# A nanobody against an mRNA interferase, side chain by side chain

The target, an mRNA interferase from an Actinomycetota bacterium: MIYRRQVWLVSLDEETIGREQSGTRPALVLSNNDFNSRSNSGLVVIIPITTSIRPMASHVPVKQPEGGLMYDSSIMCEQVKSISTERLIRPFGTVSEATIGKVEEIISVLLELPF

The starting nanobody: EVQLQASGGGLVQAGGSLRLSCAASGRTESIAITAWFRQAPGKEREFVTAIGWALGRASYTDSVKGRFTISRDNAKNTVYLEMNSLKPEDTAVYYCATRGGGSTYGPTDPGGYDYWGQGTQVTVSS

Modelled complex:
């Protein structure tokens, strides 16, 4: 089952264009549990995670071992995307409520949603 | 594991101002949002305002918009509430509270907040 706040290893190679993140890498599941459990579309909304730490306001730092990550990492909220659930390889773990809350704040700003 | 100290309340005339502080200690890395709630005698605790710890985005209940300003000091793990143009109906005990994200509680529901301060009395006289 795919749950919100999970970190999964994902394959992005076939969708990557321009400055988008590519390769096999961890990603945070952002879509809600109802969508993930009822989806006949075969889709999930994720945010890619990188070990390339940069001082960007749209990134949320995550220290290992949170989320099952092996290295200190950043959640790149500006790269939120929908992907096929077939791109999900295996789960790593779950990020804390504090981490998902910071992601939620940043997403709300990027998308001009109510907070 | 998070401790919150609310302070800065007092007695003030209508139209006056107060500044409340909410200092956090302990495992402050667990905080995503700090909010202020208030409770008048005989009434339920109600949401006033909140601020996020990632970007400092703020939200306000309608009755305080334009009069209250929430802010944070990153270095001190402290959230402030500047209350201007105070009215007698603002009289209440003000509580600060903190939460993480991903809760099934709505963002203004006190049930979604994990840690609470002791509260500080604000009294606005006519």

The site is the target's C-terminal helix, from Glu97 to Val109, plus loop residues Arg4, Ala57 and Leu113 to Phe115. The nanobody's CDR2 wraps backbone hydrogen bonds around the target's Glu105, while CDR3 bonds to Glu97 and Glu104. Numbering runs sequentially along each chain, with no antibody scheme.

Every structure here, and every gain or loss, is a computational estimate rather than a measurement. Mutations are always in the nanobody, and each mutant is compared with the baseline, the best design up to that point.

## CDR2 and the target helix

The first mutant has arginine in place of Ser59, which grazes the target's Phe115, and aspartate in place of Gly100, which grazes its Glu97 and Ala98. The predicted effect is strongly negative, with no reliable binding pose. Arginine may be too bulky, or aspartate may be repelled by Glu97.

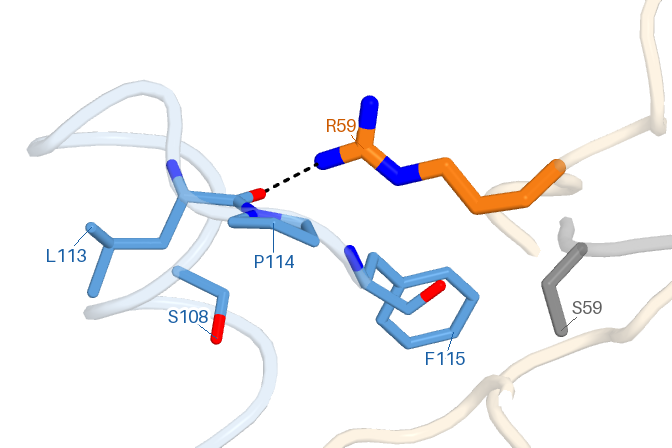
Arginine in place of Ser59 near the target's Ser108 and Phe115, with the old side chain gray, the new one orange and target residues blue. The close-ups each come from a single predicted structure, whose polar contacts are dashed; the text goes by what most predictions agree on, which may be fewer bonds.

Next come lysine in place of Ala54 and leucine in place of Arg57. Ala54 nestles against the target's Lys102 and Ile106. Arg57 lies across its Glu105, Val109 and Phe115 and hydrogen-bonds to Ser108 and the Leu113 backbone. The pair is predicted to be highly deleterious, and no convincing complex forms. Leucine cannot make arginine's side-chain hydrogen bonds, and lysine would put a positive charge beside Lys102; either could be responsible.

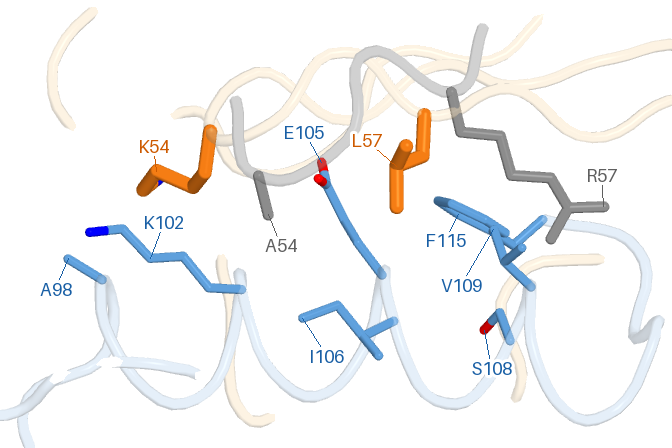
Leucine in place of Arg57 and lysine in place of Ala54, with the target's Lys102, Glu105 and Ser108.

Aspartate in place of Gly56 alters a residue whose backbone bonds to the target's Glu105. This is predicted to be beneficial, and Asp56 enters the baseline. The bond stays and no new contact appears, so the interface offers no explanation. Aspartate often suits tight turns and may steady the loop.

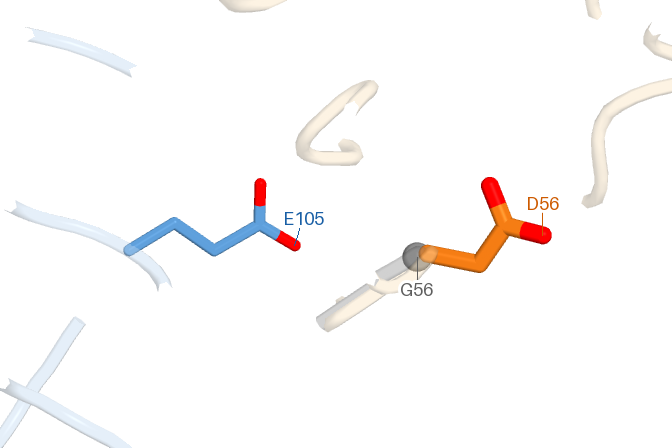
Aspartate in place of Gly56, with the target's Glu105.

## CDR3 beside Glu104

Tyrosine in place of Leu55 is paired with asparagine in place of Gly102. The leucine fills a hydrophobic patch formed by the target's Ala57, Ile106 and Val109, and the glycine's backbone bonds to its Glu104. Together the mutations are predicted to be very harmful, leaving the pose uncertain. Both add bulk at close contacts, so crowding at either is plausible.

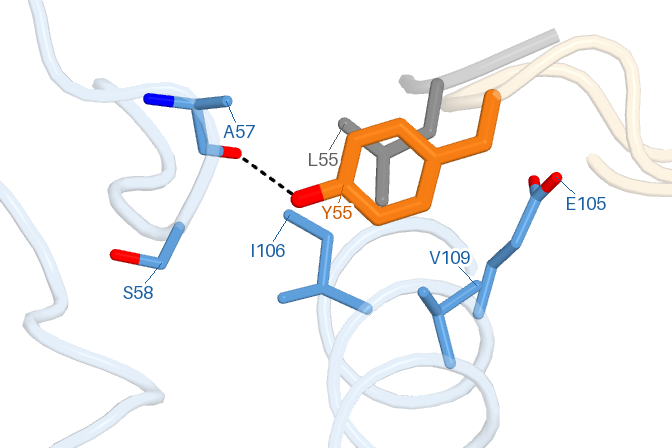
Tyrosine in place of Leu55, with the target's Ala57, Ile106 and Val109.

Another mutant has serine in place of Asp56 and aspartate in place of Gly102, whose backbones bond to the target's Glu105 and Glu104 respectively. The predicted effect is negative. Both bonds survive, and Asp102 gains salt bridges to the target's Arg4 and Arg5 and packs against Arg5 and Ile100. However, it also sits near the like-charged Glu104. That repulsion, or the loss of Asp56, may outweigh the gains.

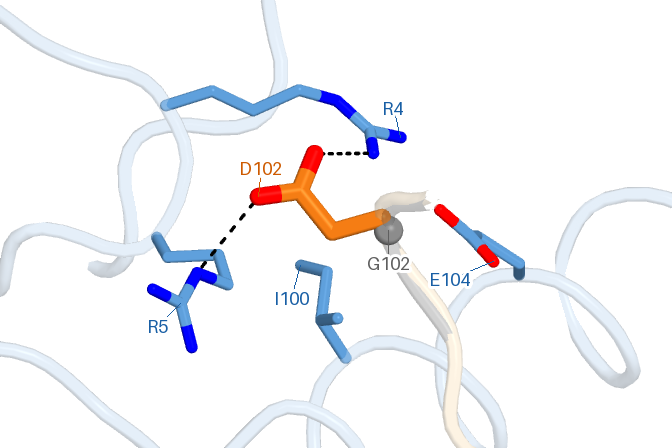
Aspartate in place of Gly102, with the target's Arg4, Arg5, Ile100 and Glu104.

Alanine in place of Gly102, on its own, adds just a methyl group beside the bond to Glu104. The mutation is predicted to be strongly deleterious. The bond disappears, and alanine only brushes the target's Ile100. Even a small side chain seems to shift the loop, without the compensating salt bridges that aspartate finds.

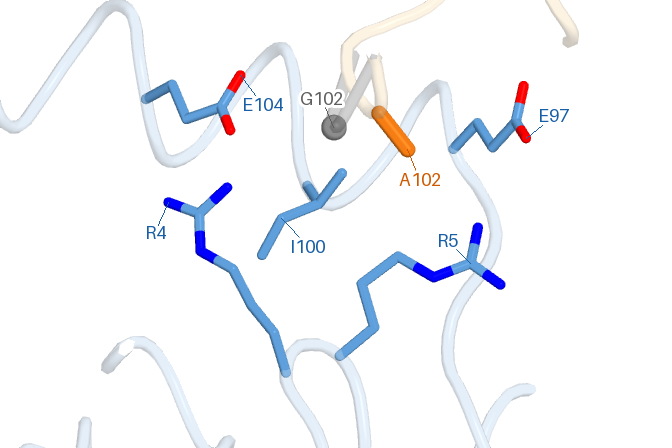
Alanine in place of Gly102, with the target's Ile100 and Glu104.

Tyrosine in place of Gly102 puts a ring at the same Glu104 contact. The predicted effect is sharply negative, and the nanobody finds no dependable pose. Glycine remains the favored residue here, probably because it lets the backbone approach Glu104 unhindered.

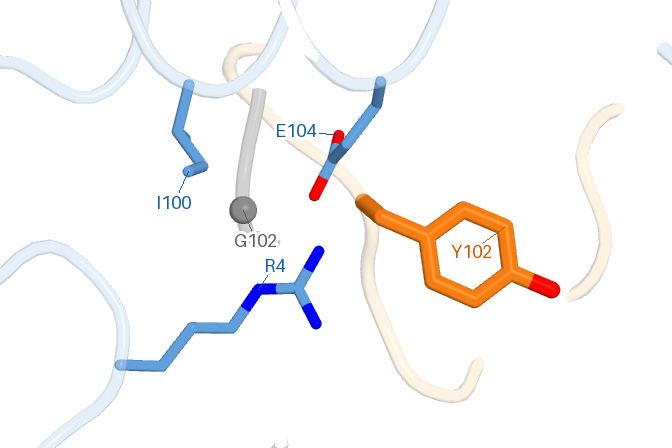
Tyrosine in place of Gly102, with the target's Arg4, Ile100 and Glu104.

## Around Phe115

Threonine in place of Ser59 comes with methionine in place of Pro107. The serine only skims the target's Phe115, and the proline has no lasting target contact. The combination is predicted to be helpful, and both mutations join the baseline. Thr59 and Met107 each pack against Phe115. Threonine's extra methyl and methionine's flexible, nonpolar chain probably cover the ring better, though their contributions cannot be separated.

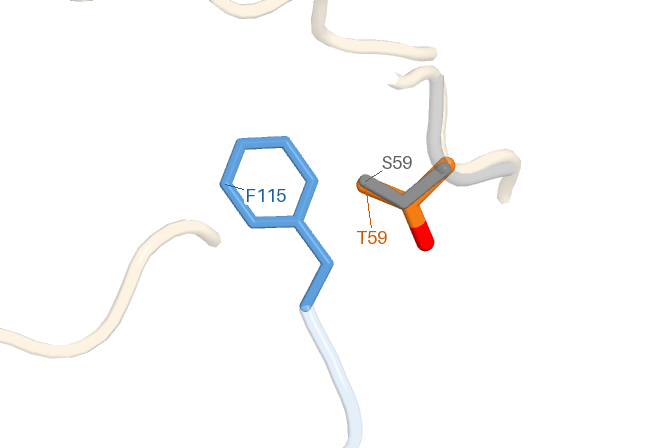
Threonine in place of Ser59, with the target's Phe115.

Tyrosine in place of Met107 offers that same phenylalanine an aromatic partner. This is predicted to be harmful. Tyr107 still packs on Phe115, and the nanobody's Ala50 and Leu55 gain contacts with Phe115 and Glu105 respectively, but Arg57 loses its hydrogen bond to the target's Ser108. The rigid ring may nudge the interface out of alignment where methionine adapts.

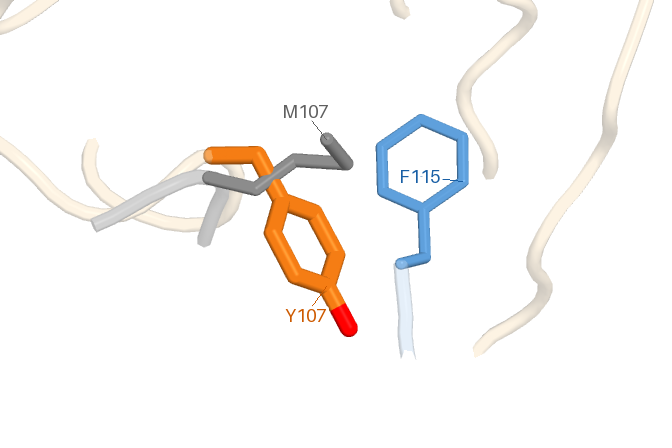
Tyrosine in place of Met107, with the target's Phe115.

Tyrosine in place of Leu55 returns, now with isoleucine in place of Thr59. The old residues touch the target's hydrophobic patch and Phe115 respectively. The predicted effect is heavily negative, with no credible pose. Both mutants carrying Tyr55 fare this way, suggesting the patch cannot take a ring, but each has a second mutation.

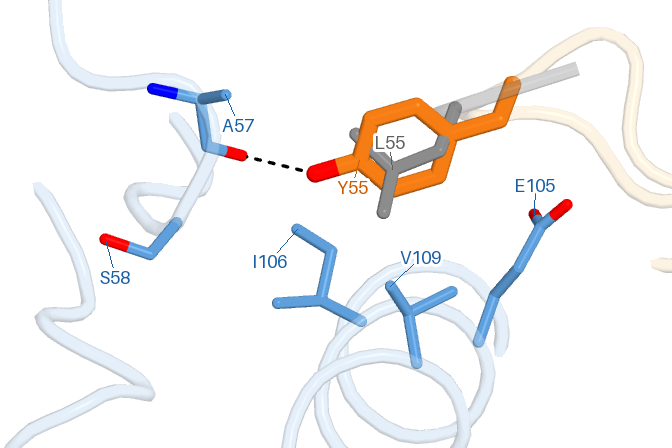
Tyrosine in place of Leu55, with the target's Ala57, Ile106 and Val109.

## The rim of the interface

The next mutant has glutamate in place of Ser30, which lightly touches the target's Ala98, and arginine in place of the nanobody's Tyr105, which makes no steady contact. The predicted effect is positive, and both are carried forward. Glu30 still only grazes Ala98, and Arg105 has no persistent partner on the target. The contacts do not explain the gain, which might reflect loop shape or longer-range electrostatics.

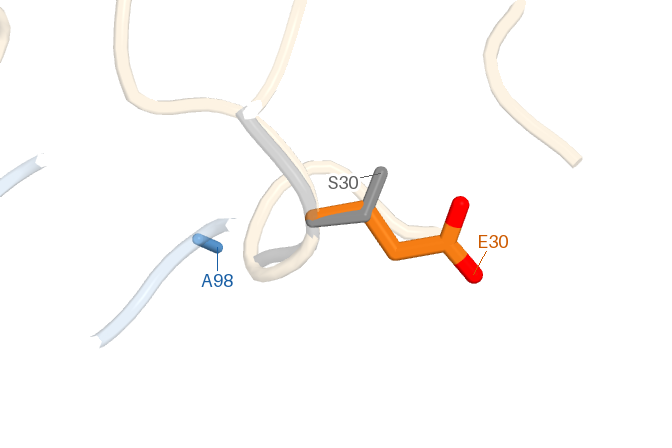
Glutamate in place of Ser30, with the target's Ala98.

## Position 52 and the neighboring loops

Arginine in place of Gly52 introduces a long, positive side chain where the glycine just reaches the target's Glu105 and Phe115. It is predicted to be highly deleterious, and no clear pose emerges. Although the charge complements Glu105, there may be no room for the side chain.

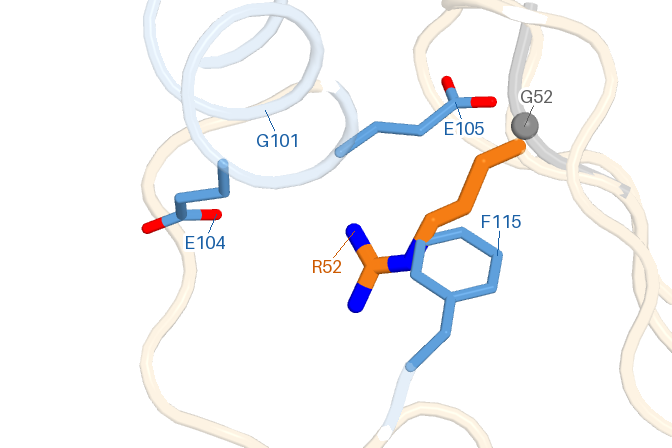
Arginine in place of Gly52, laid onto the earlier design's pose, with the target's Glu105 and Phe115.

Serine in place of Gly52 is a much smaller change beside the same target residues. It too is predicted to be very harmful, with no trustworthy pose. This suggests that glycine's light contact conceals a very tight space, or that the loop needs its backbone flexibility.

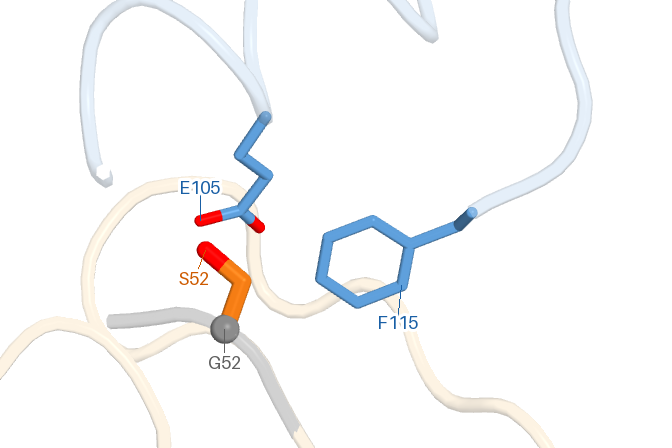
Serine in place of Gly52, laid onto the earlier design's pose, with the target's Glu105 and Phe115.

Glutamate in place of Gly52, next to Glu105, is combined with tryptophan in place of Leu55, on the hydrophobic patch. The predicted effect is strongly negative, and the complex is again ill defined. Glutamate brings bulk and like charge toward Glu105. That could suffice, so little can be concluded about tryptophan.

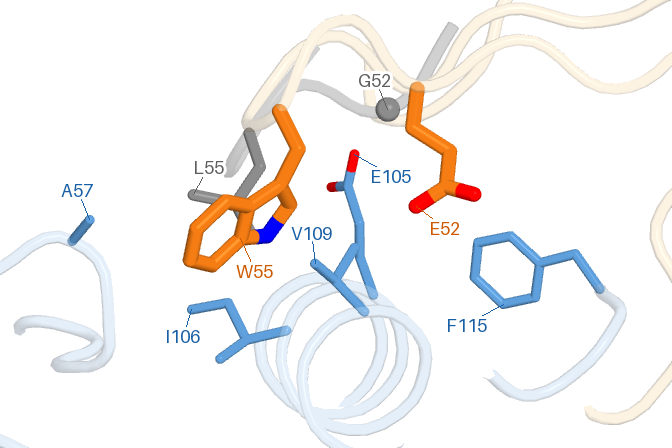
Tryptophan in place of Leu55 and glutamate in place of Gly52, with the target's Glu105, Ile106 and Val109.

Over in CDR3, tyrosine in place of Gly101 accompanies alanine in place of Gly102. These glycines bond to the target's Glu97 backbone and to Glu104 respectively. The pair is predicted to be severely deleterious, yielding no reliable pose. Ala102 is already costly alone, so the tyrosine's share is unknown.

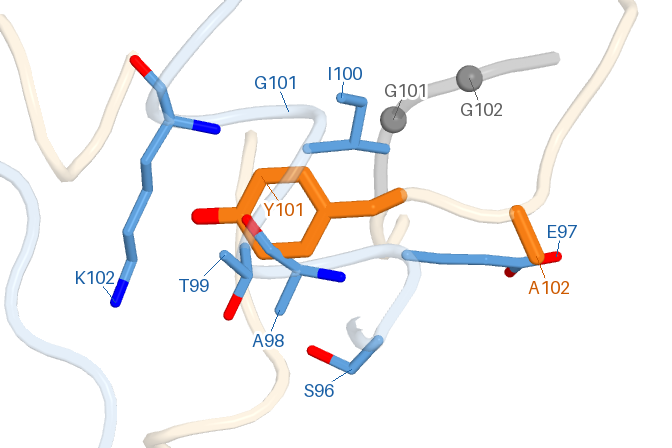
Tyrosine in place of Gly101 and alanine in place of Gly102, laid onto the earlier design's pose, with the target's Glu97 and Ile100.

Methionine in place of Gly52 brings a pliable, nonpolar chain to the spot by Glu105 and Phe115. The predicted effect is markedly negative, without a settled pose. The chemistry that is accepted at position 107 apparently cannot be accommodated here.

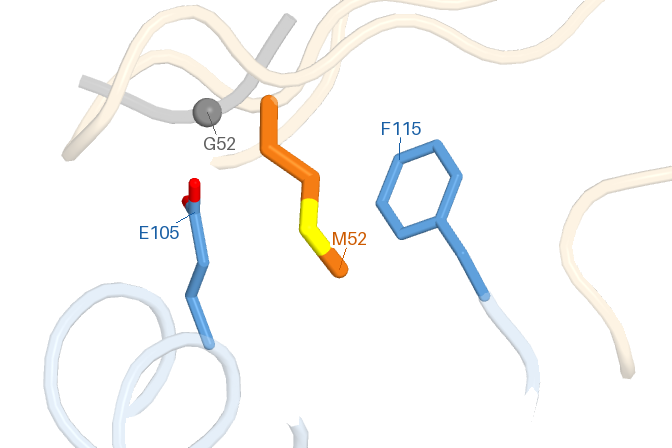
Methionine in place of Gly52, with the target's Glu105 and Phe115.

Alanine in place of Ile31, which skims the target's Ala98 and Lys102, is tried with tyrosine in place of Arg57, the link to Ser108 and Leu113. This mutant is predicted to be very harmful and has no convincing pose. Tyrosine is unlikely to reproduce arginine's hydrogen bonds, though trimming Ile31 could also unsettle CDR1.

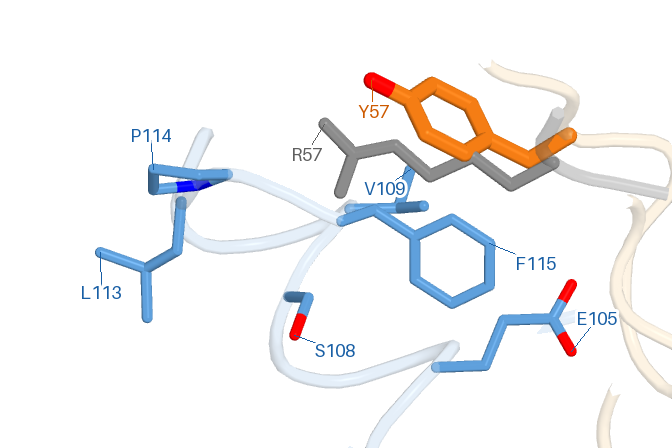
Tyrosine in place of Arg57, with the target's Ser108, Leu113 and Phe115.

Isoleucine in place of Gly52 sets a branched side chain beside Glu105 and Phe115. It is predicted to be strongly deleterious, and the pose is once more unresolved. Charged, polar and nonpolar replacements all fare alike, which points to space or backbone geometry as the constraint.

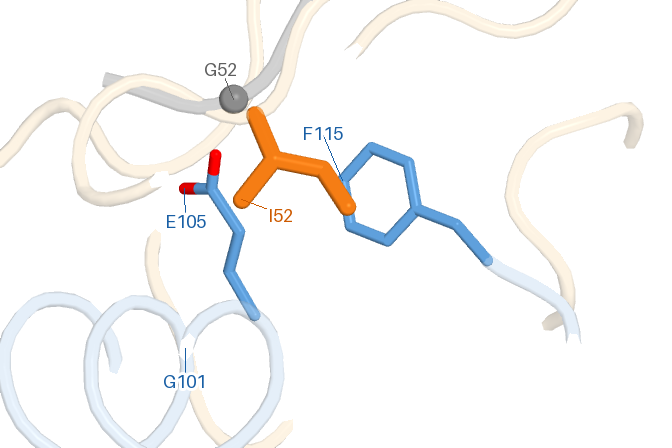
Isoleucine in place of Gly52, laid onto the earlier design's pose, with the target's Glu105 and Phe115.

## What this target wants

The best design carries Glu30, Asp56, Thr59, Arg105 and Met107. It is predicted to be a large improvement on the start, with a confidently modelled interface.

Its sequence: EVQLQASGGGLVQAGGSLRLSCAASGRTEEIAITAWFRQAPGKEREFVTAIGWALDRATYTDSVKGRFTISRDNAKNTVYLEMNSLKPEDTAVYYCATRGGGSTRGMTDPGGYDYWGQGTQVTVSS

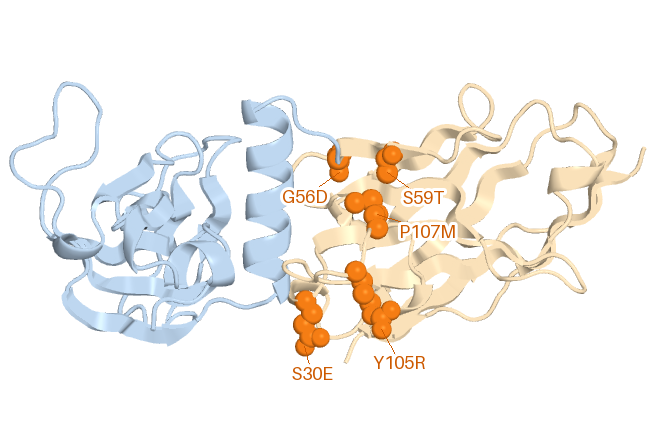
The final complex, with the target pale blue, the nanobody pale orange and side chains that differ from the start as orange spheres.

The predictions favor a binder that holds the target's Glu105 with the backbone of CDR2 residues 53 to 57. Within that loop, the best design keeps a small Ala54, an aliphatic Leu55 on the hydrophobic patch, and Arg57 reaching Ser108 and Leu113, although these are only ever mutated alongside other positions. Aspartate is preferred to glycine at 56.

On the target's Phe115, the predictions favor modest nonpolar packing from Thr59 and Met107, with methionine ahead of tyrosine. In CDR3, Gly101 and Gly102 supply backbone bonds to Glu97 and Glu104. At the rim, Glu30 and Arg105 are favored as a pair, for unclear reasons.

The clearest things to avoid are side chains at the nanobody's positions 52 and 102, followed by rings at 55 and the loss of Arg57. In these models, the target rewards close backbone contact along its helix, and extra contacts do not guarantee a better design.